# Fitting an antibody to a glycine-rich protein surface

How does an antibody grip a surface with so few large side chains? This site on a heavy metal transport/detoxification protein from Nitrosomonas is rich in glycine, so much of what it offers is backbone, alongside some hydrophobic groups and scattered charges.

Target sequence: MPTTIVHIKGMTCGGCVSSVKAVLEKIPGVNNVEVSLINGQAIVQHDGSREDIVFSQVIEGAGFEVVRQQLS

Starting antibody Fv: VH: QVQLVQSGAEVKKPGASVKVSCKGSGYTFTRHPIHWVRQAPGQRLEWIGEIIVIFGAPKYNQKFKGRVTLTVDISASTAYMELSSLRSEDTAVYYCARFYRSPSSAIFDIWGQGTLVTVSS VL: DVVMTQSPLSLPVTPGEPASISCRSSQSLVDIDGDNYFNWYLQKPGQSPQLLIYGASNRASGVPDRFSGSGSGTDFTLKISRVEAEDVGVYYCMQSFDMRRTFGQGTKVEIK

Predicted starting complex, target first:
């Protein structure tokens, strides 16, 4: 099961974490999302059906900045 | 040029509903949340809510929960705010604003011109 | 909610004189990178708010350099080095740290 780590700037509160988690969970093919305020990142477990650009577009559309992504 | 253009002024009776439109142009509409803010006469600016345009996903100020509905029509590049069960204290100018984030900024960079909603008997 | 408190609430000024407005937040607005999620807006009579200062200290495009912002964390200041007649209006601070955006009470700047 592929895992993508997205590094996000602008998550400053618990509401931010909830917003990022909610929008990522709406992407078809996403199985699990863990968002860390302390690490400034989202860990997305998915089925590999989506390109990485979809994660950044969704997060940017929610009003946050994607700094980088990495597939692990 | 980036702009937000709102629908015209409305006069409503108590108990009615109003729907204000906000059309964006000059940018990719789905890349920025739209926020709604109001200002009653002589009062401070008050945040109503936001909508994450790409999913039509709203978030509301708890004060307005149950009376406000935020929606979008992506094909028309237009956001809507509907306020129901109007009261005289809802008389205000209603603004839409584009949220813009880049390194070192998190701002409302573009505002609509405002829509006066008057609630009177 | 994050409470934003401005001082003064009314500021009559003589053209050519300096002006200073302060804003205090109920919590820190600085992130781990040192960026402040704090902005100043000016609402001129009959107009929409317009962005004046972002990130506590950066002037928005087209804003004259007589405007300057300073401060970090919880205490912020807007200064106008020499007030002009076109600077009249209500100045609002706003925090964008918390998702529920909140504004200060406003400071009305007017010519005396």
């Amino acid at each position: 099961m592929p895992t993508t780590i997205v590094h996000i700037k602008g998550m400053t509160c618990g509401g931010c974490v909830s917003s990022v988690k909610a929008v990522l969970e709406k992407i078809p093919g996403v199985n699990n999302v863990e968002v860390s305020l302390i690490n400034g990142q989202a860990i997305v477990q998915h089925d590999g059906s989506r390109e990485d650009i979809v994660f950044s577009q969704v997060i940017e559309g929610a009003g946050f900045e994607v700094v980088r992504q990495q597939l692990s | 040029q980036v702009q937000l253009v709102q629908s015209g002024a409305e006069v409503k009776k108590p108990g009615a509903s109003v729907k204000v439109s906000c059309k964006g142009s000059g940018y990719t509409f789905t890349r920025h949340p739209i926020h709604w803010v109001r200002q009653a006469p002589g009062q401070r600016l008050e945040w109503i809510g936001e909508i994450i345009v790409i999913f039509g996903a709203p978030k509301y100020n708890q004060k307005f929960k149950g009376r406000v509905t935020l929606t979008v029509d992506i094909s028309a590049s237009t956001a809507y705010m509907e306020l129901s069960s109007l009261r005289s204290e809802d008389t205000a100018v209603y603004y839409c604003a584009r949220f813009y984030r880049s390194p070192s900024s998190a701002i409302f960079d573009i505002w609509g011109q405002g829509t006066l909603v008057t609630v009177s008997s | 909610d994050v409470v934003m408190t401005q001082s003064p609430l009314s500021l009559p000024v003589t053209p050519g004189e300096p002006a200073s407005i302060s804003c205090r937040s109920s919590q820190s607005l600085v992130d781990i990178d040192g960026d402040n999620y704090f902005n100043w807006y000016l609402q001129k009579p009959g107009q929409s708010p317009q962005l004046l200062i972002y990130g506590a200290s950066n002037r928005a495009s087209g804003v004259p350099d007589r405007f300057s912002g300073s401060g970090s964390g919880t205490d912020f200041t807007l200064k106008i080095s020499r007030v002009e007649a076109e600077d009249v209006g209500v100045y609002y601070c706003m925090q964008s740290f918390d998702m529920r955006r909140t504004f200060g009470q406003g400071t009305k700047v007017e010519i005396k």

All structures and binding changes here come from computation, not from measurement. Residues are numbered sequentially along each chain, without a standard antibody scheme.

At the start, the heavy chain's first two binding loops, CDR-H1 and CDR-H2, lie against the target's helices, while CDR-H3 meets target Gly63, Phe64 and Glu65. The light chain surrounds target Lys9 with aspartates and covers the region around Thr12.

## Heavy-chain p.Pro33Gln

This CDR-H1 mutant is predicted to bind far more weakly than the starting design. Heavy-chain Pro33 rests against target Gly61, Ala62 and Gly63, where a helix ends. With glutamine, no reliable binding arrangement emerges. A compact, rigid ring probably suits this patch better than a long polar side chain, and proline stays.

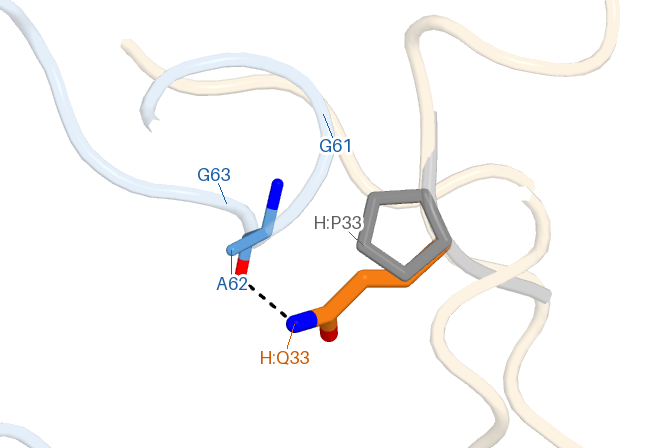
Heavy-chain p.Pro33Gln, with the old side chain in gray, the new one in orange and target Gly61, Ala62 and Gly63 in blue. Dashes in these pictures mark polar contacts in a single prediction; the description keeps to bonds found in a majority of the models.

## Heavy-chain p.His32Leu

Leucine at the neighboring position weakens predicted binding and is dropped. Heavy-chain His32 only grazes target Gly61, yet the mutant cannot be placed on the target with confidence. So faint a contact does not explain the loss.

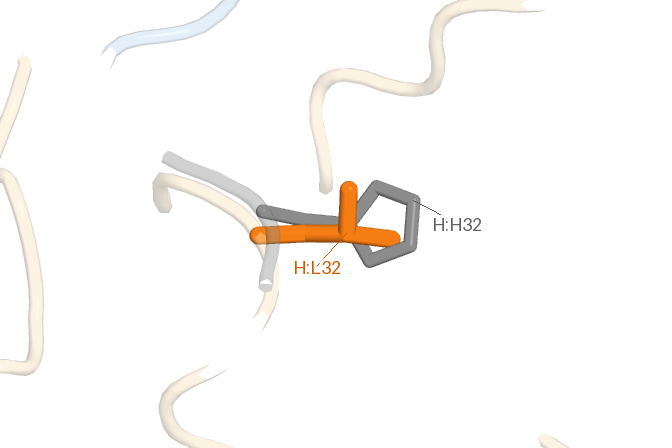
Heavy-chain p.His32Leu, with no target residue near enough to draw.

## Heavy-chain p.Pro33Asn

With asparagine at position 33, the antibody is predicted to bind much more weakly. Proline's fit against target Gly61 through Gly63 again gives way to an uncertain complex. Asparagine is shorter than glutamine, so excess length is unlikely to be the whole problem. Proline is retained.

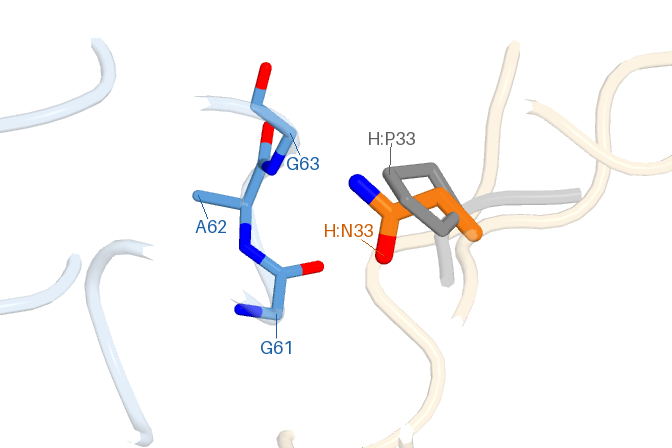
Heavy-chain p.Pro33Asn laid onto the earlier design's pose, beside target Gly61, Ala62 and Gly63.

## Heavy-chain p.Ile52Val and p.Ser102Thr, light-chain p.Asp33Lys

Together these swaps make predicted binding far weaker, and none is kept. Beforehand, heavy-chain Ile52 in CDR-H2 contacts target Val23 and Ala62, heavy-chain Ser102 in CDR-H3 brushes Glu65, and light-chain Asp33 in CDR-L1 forms a salt bridge with Lys9.

The mutant has no dependable bound structure. Putting a positive charge beside target Lys9 is a plausible cause, but trimming the isoleucine could also matter, and the effects cannot be separated.

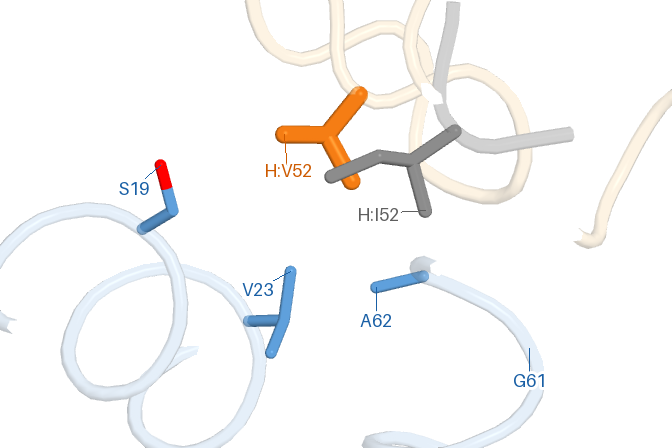
Heavy-chain p.Ile52Val with target Ser19, Val23, Gly61 and Ala62.

## Heavy-chain p.Pro33Trp and p.Phe99Leu

This double mutant is predicted to bind far more weakly and is set aside. Heavy-chain Pro33 and Phe99, the latter in CDR-H3, both lie against target Gly63, and after the swaps the antibody's placement is uncertain. Tryptophan may crowd the end of the helix, while leucine gives up a flat ring suited to lying over glycine.

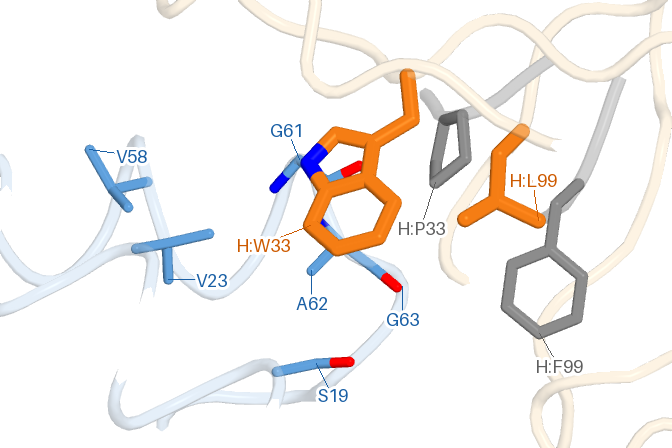
Heavy-chain p.Pro33Trp and p.Phe99Leu with target Ser19, Val23, Val58, Gly61, Ala62 and Gly63.

## Heavy-chain p.Tyr100Val

Swapping this CDR-H3 tyrosine for valine leaves predicted binding about the same. Neither residue makes a lasting contact with the target, which may be why the ring is dispensable. The starting antibody remains the best design so far.

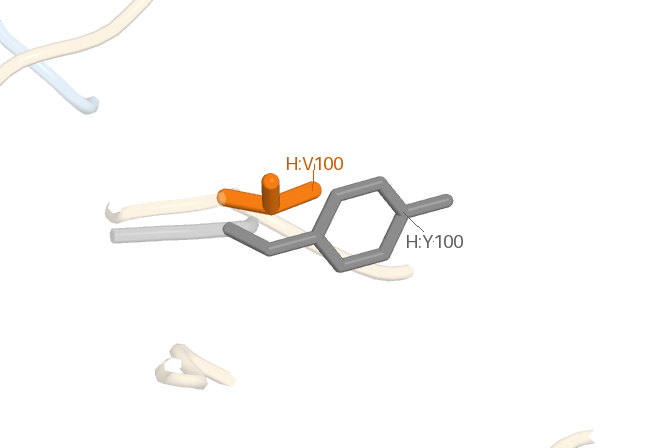
Heavy-chain p.Tyr100Val, with no target residue within drawing distance.

## Heavy-chain p.Pro103Lys

Lysine at this CDR-H3 position gives a mutant that is predicted to bind far more tightly, and it becomes the best design so far. Heavy-chain Pro103 hardly reaches target Glu65, whereas Lys103 hydrogen-bonds to that strand residue through its backbone.

Lysine beside glutamate suggests a salt bridge, but the modelled contact points elsewhere. Proline has no backbone NH and restricts a loop's shape, so its removal may be what allows the bond. Charge attraction could contribute too.

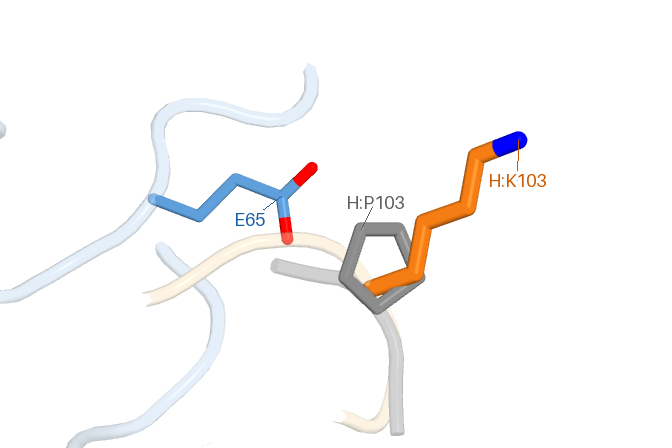
Heavy-chain p.Pro103Lys beside target Glu65.

## Heavy-chain p.His32Tyr and p.Tyr100Val, light-chain p.Ile32Asn

Added to the Lys103 design, these swaps weaken predicted binding and are discarded. Heavy-chain residue 32 skims target Gly61 as either histidine or tyrosine, and the other two positions have no persistent contact before or after. The valine swap is neutral alone in the starting antibody, which casts suspicion on the others, but the contacts offer no explanation.

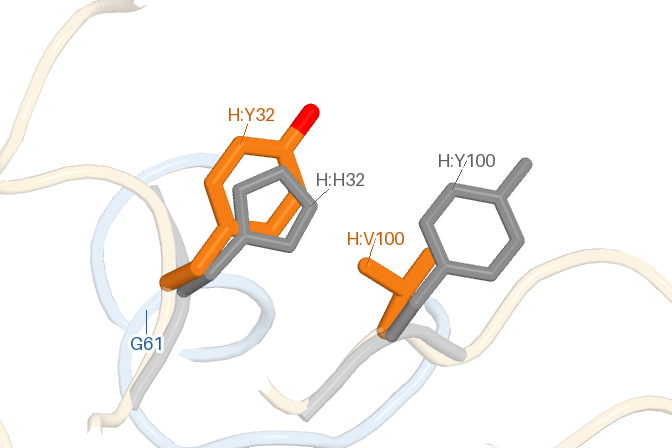
Heavy-chain p.His32Tyr and p.Tyr100Val with target Gly61.

## Heavy-chain p.His32Tyr

Carrying only the tyrosine swap, the antibody is again predicted to bind more weakly than the best design so far. This swap could therefore account for the previous result. The glancing contact with target Gly61 is unchanged, so the cause may be indirect: perhaps a bulky, more hydrophobic residue, whether tyrosine or leucine, disturbs the loop that presents heavy-chain Pro33. Histidine stays.

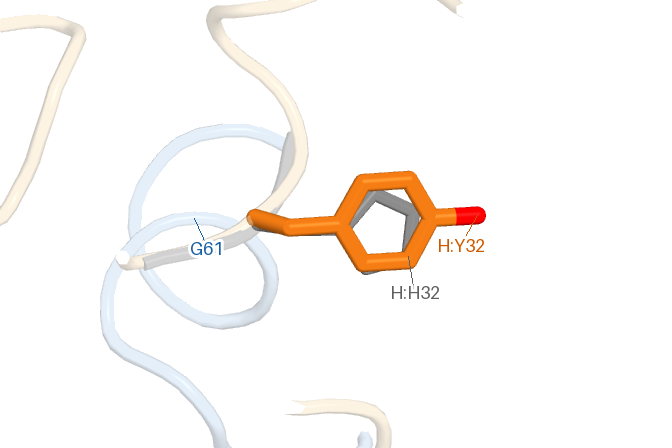
Heavy-chain p.His32Tyr near target Gly61.

## Heavy-chain p.Ser105Arg, light-chain p.Ile32Tyr

This mutant is predicted to bind more tightly, and both swaps carry forward. Heavy-chain position 105 in CDR-H3 has no stable target contact as serine or arginine. Light-chain Ile32 has none either, but the longer tyrosine just reaches target Leu37 and Ile38.

Elsewhere, heavy-chain Arg101 loses its packing against target Glu65 and comes close to the like charge of Lys9, which looks unfavorable. The contacts do not clearly explain the gain, and neither swap can claim it alone.

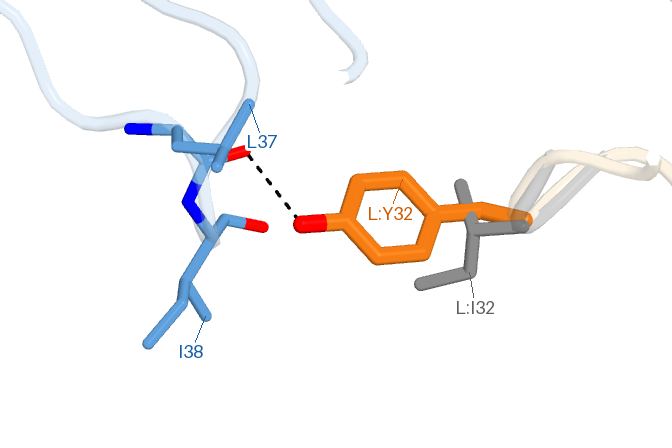
Light-chain p.Ile32Tyr with target Leu37 and Ile38.

## Heavy-chain p.Thr30Gln

Predicted binding weakens when glutamine replaces this CDR-H1 threonine, so the swap is left behind. Both residues make only marginal contact with target Gly61. The longer side chain finds no new partner, and the reason for the loss is unclear.

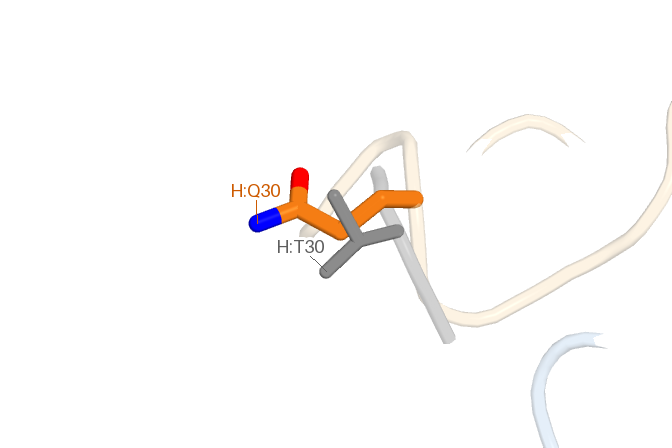
Heavy-chain p.Thr30Gln, with no target residue close enough to show.

## Heavy-chain p.Ala57Leu and p.Arg101Ser, light-chain p.Tyr32Leu

The triple mutant is predicted to bind more tightly and takes over as the best design so far. In CDR-H2, heavy-chain Leu57 leans on target Lys26, where alanine has no consistent contact. Lysine's long hydrocarbon stem makes it a reasonable partner for leucine.

Heavy-chain Ser101 keeps arginine's packing against target Gly63 and Phe64, removes the positive charge near Lys9 and hydrogen-bonds to the Phe64 backbone. Light-chain Leu32 retains a faint touch on target Ile38 but not Leu37. In addition, heavy-chain Ser104 gains a backbone hydrogen bond to target Glu65, and light-chain Met99 meets target Cys13. Less repulsion and a closer fit are both plausible reasons, though no swap is isolated.

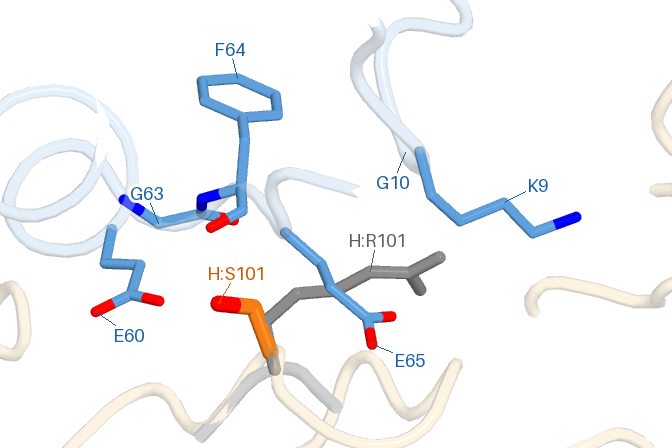
Heavy-chain p.Arg101Ser among target Lys9, Gly10, Glu60, Gly63, Phe64 and Glu65.

## Heavy-chain p.Phe55Val and p.Lys59His, light-chain p.Tyr37Glu

These swaps produce a large drop in predicted binding, and all are dropped. Heavy-chain Phe55 in CDR-H2 spans target Val23, Lys26 and Val58, but valine falls short of Val58. Light-chain Tyr37 in CDR-L1 covers target Gly10 and Thr12, whereas glutamate merely brushes Lys9. Heavy-chain Arg31 and Leu57 also lose their packing on target Gln57 and Lys26, and heavy-chain Ser101 loses its hydrogen bond.

There are new contacts: heavy-chain His59 hydrogen-bonds to target Ser19, which lysine only skims, and heavy-chain Ile54 meets target Gly61. They apparently cannot offset the losses that accompany removing both aromatic rings.

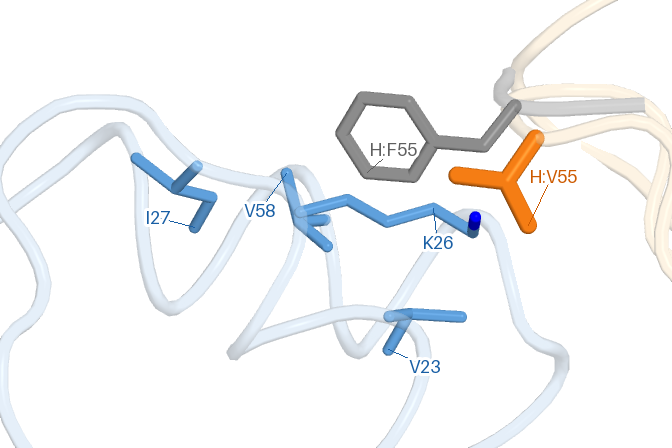
Heavy-chain p.Phe55Val facing target Val23, Lys26, Ile27 and Val58.

## Heavy-chain p.His32Tyr and p.Ser101Lys, light-chain p.Asp33Tyr

This combination is predicted to bind much more weakly and is not adopted. Heavy-chain Lys101 still lies against target Gly63 and Phe64 but lacks serine's hydrogen bond. Light-chain Tyr33 trades a salt bridge with target Lys9 for simple packing. Heavy-chain Tyr32, already unfavorable alone, still just grazes target Gly61.

Heavy-chain Ser104 also loses its bond to target Glu65, and heavy-chain Arg31 its contact with Gln57. The missing polar interactions probably add to the cost of the position 32 swap.

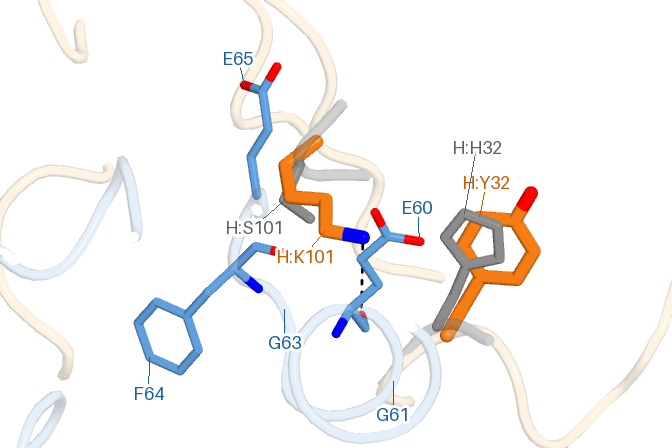
Heavy-chain p.Ser101Lys and p.His32Tyr with target Glu60, Gly61, Gly63, Phe64 and Glu65.

## Heavy-chain p.His32Ala and p.Lys59Gly

Shrinking both side chains makes little difference to predicted binding, so the best design so far stands. Heavy-chain Ala32 lightly touches target Glu60 as well as Gly61, while Gly59 gives up lysine's faint contacts with target Gly15, Ser18 and Ser19. Unless opposing effects cancel, neither original side chain is essential, and position 32 accepts a small replacement more readily than a bulky one.

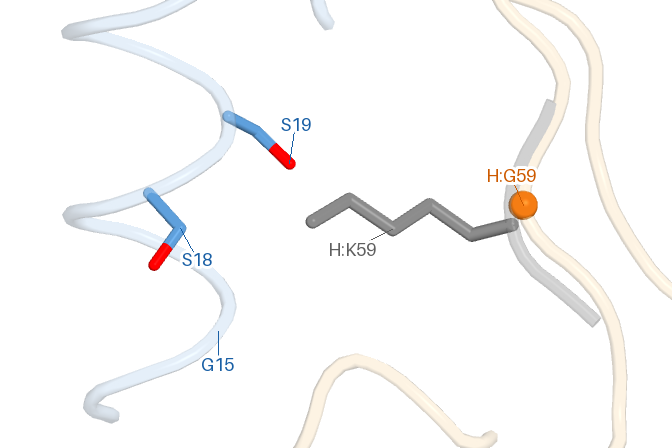
Heavy-chain p.Lys59Gly near target Gly15, Ser18 and Ser19.

## Heavy-chain p.Phe55Tyr and p.Ser102Glu

With this pair, the antibody is predicted to bind more weakly, and neither swap is kept. Heavy-chain Tyr55 contacts target Val23, Lys26 and Val58 just as phenylalanine does, and Glu102, like serine, scarcely meets target Glu65. The unchanged contacts leave the cause open. A hydroxyl may be costly in a hydrophobic patch, or the new glutamate may repel the target's.

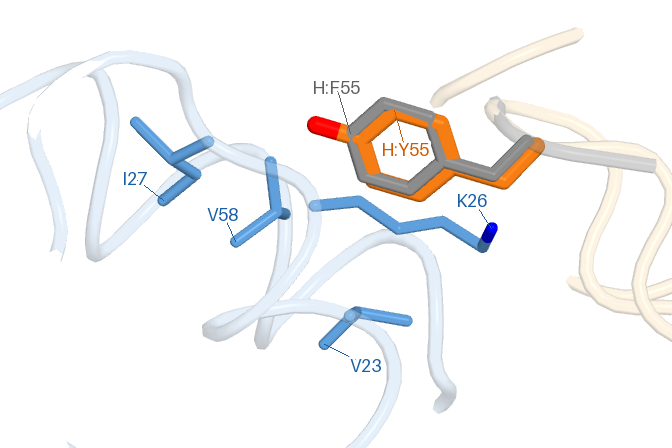
Heavy-chain p.Phe55Tyr with target Val23, Lys26, Ile27 and Val58.

## Heavy-chain p.Pro33Leu

The leucine mutant is predicted to bind far more weakly, so proline stays. Heavy-chain Leu33 still rests on target Ala62 and Gly63, but a hydrogen bond between backbones replaces the packing on Gly61. Light-chain Tyr37 also loses its contact with target Thr12. Since polar and hydrophobic replacements both fare poorly, proline's compact shape and rigidity seem to be what matter here.

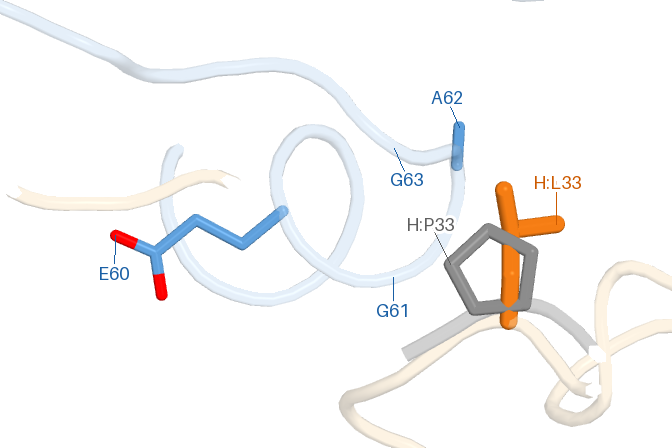
Heavy-chain p.Pro33Leu beside target Glu60, Gly61, Ala62 and Gly63.

## Heavy-chain p.Leu57Ile, light-chain p.Met99Ile

Predicted binding is essentially unchanged by these swaps, and they are not carried forward. Heavy-chain Ile57 keeps the contact with target Lys26 and adds Ala22. In CDR-L3, light-chain Ile99 covers target Cys13, Gly15 and Cys16 as methionine does.

Heavy-chain Lys59 also settles against target Ser19, and light-chain Tyr37 hydrogen-bonds to the target's Gly10 backbone. Extra contacts, then, need not mean tighter predicted binding.

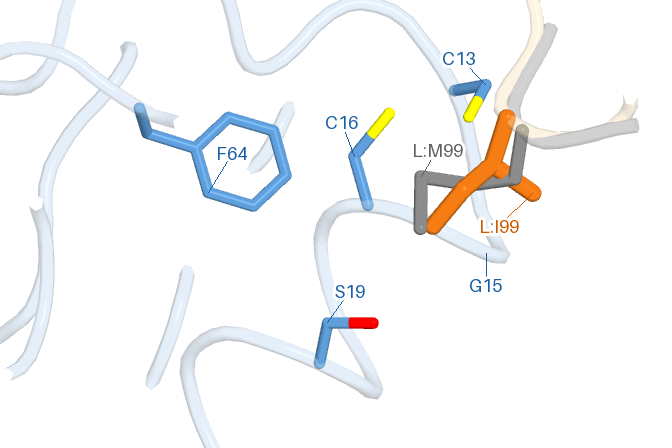
Light-chain p.Met99Ile with target Cys13, Gly15, Cys16, Ser19 and Phe64.

## The resulting design

The best design overall carries heavy-chain p.Ala57Leu, p.Arg101Ser, p.Pro103Lys and p.Ser105Arg, plus light-chain p.Ile32Leu, reached by way of tyrosine. It is predicted to bind far more tightly than the starting antibody, and its interface is modelled with confidence.

Final sequence: VH: QVQLVQSGAEVKKPGASVKVSCKGSGYTFTRHPIHWVRQAPGQRLEWIGEIIVIFGLPKYNQKFKGRVTLTVDISASTAYMELSSLRSEDTAVYYCARFYSSKSRAIFDIWGQGTLVTVSS VL: DVVMTQSPLSLPVTPGEPASISCRSSQSLVDLDGDNYFNWYLQKPGQSPQLLIYGASNRASGVPDRFSGSGSGTDFTLKISRVEAEDVGVYYCMQSFDMRRTFGQGTKVEIK

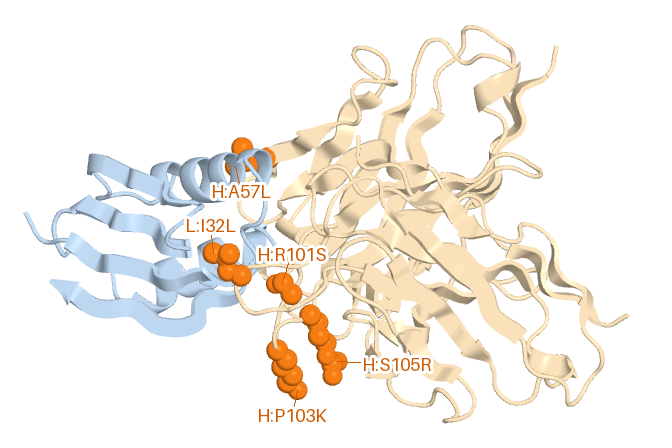
The whole final complex, with the target in pale blue, the antibody in pale orange and side chains that differ from the start as orange spheres.

## What this target wants from a binder

The predictions favor a compact, rigid proline at heavy-chain 33 against target Gly61 through Gly63, with heavy-chain Phe99 alongside. On the helices, they favor hydrophobic side chains: heavy-chain Ile52 and Phe55 around target Val23, and leucine or isoleucine at heavy-chain 57 against Lys26.

Along target Phe64 and Glu65, the preferred CDR-H3 makes hydrogen bonds involving backbone, with a small serine at heavy-chain 101, lysine instead of proline at 103, and Ser104 next to it. In the light chain, the favored design keeps acidic Asp31, Asp33 and Asp35 around target Lys9, aromatic Tyr37 and Phe97 at target Thr12, and a hydrophobic residue at 99 over the target's cysteines. Several of these preferences rest only on modelled contacts or combined swaps.

The predictions argue most clearly against replacing heavy-chain Pro33, and also against leucine or tyrosine at heavy-chain 32 and glutamine at heavy-chain 30. More tentatively, they discourage positive charge near target Lys9, losing an aspartate there, and stripping aromatic rings from the interface.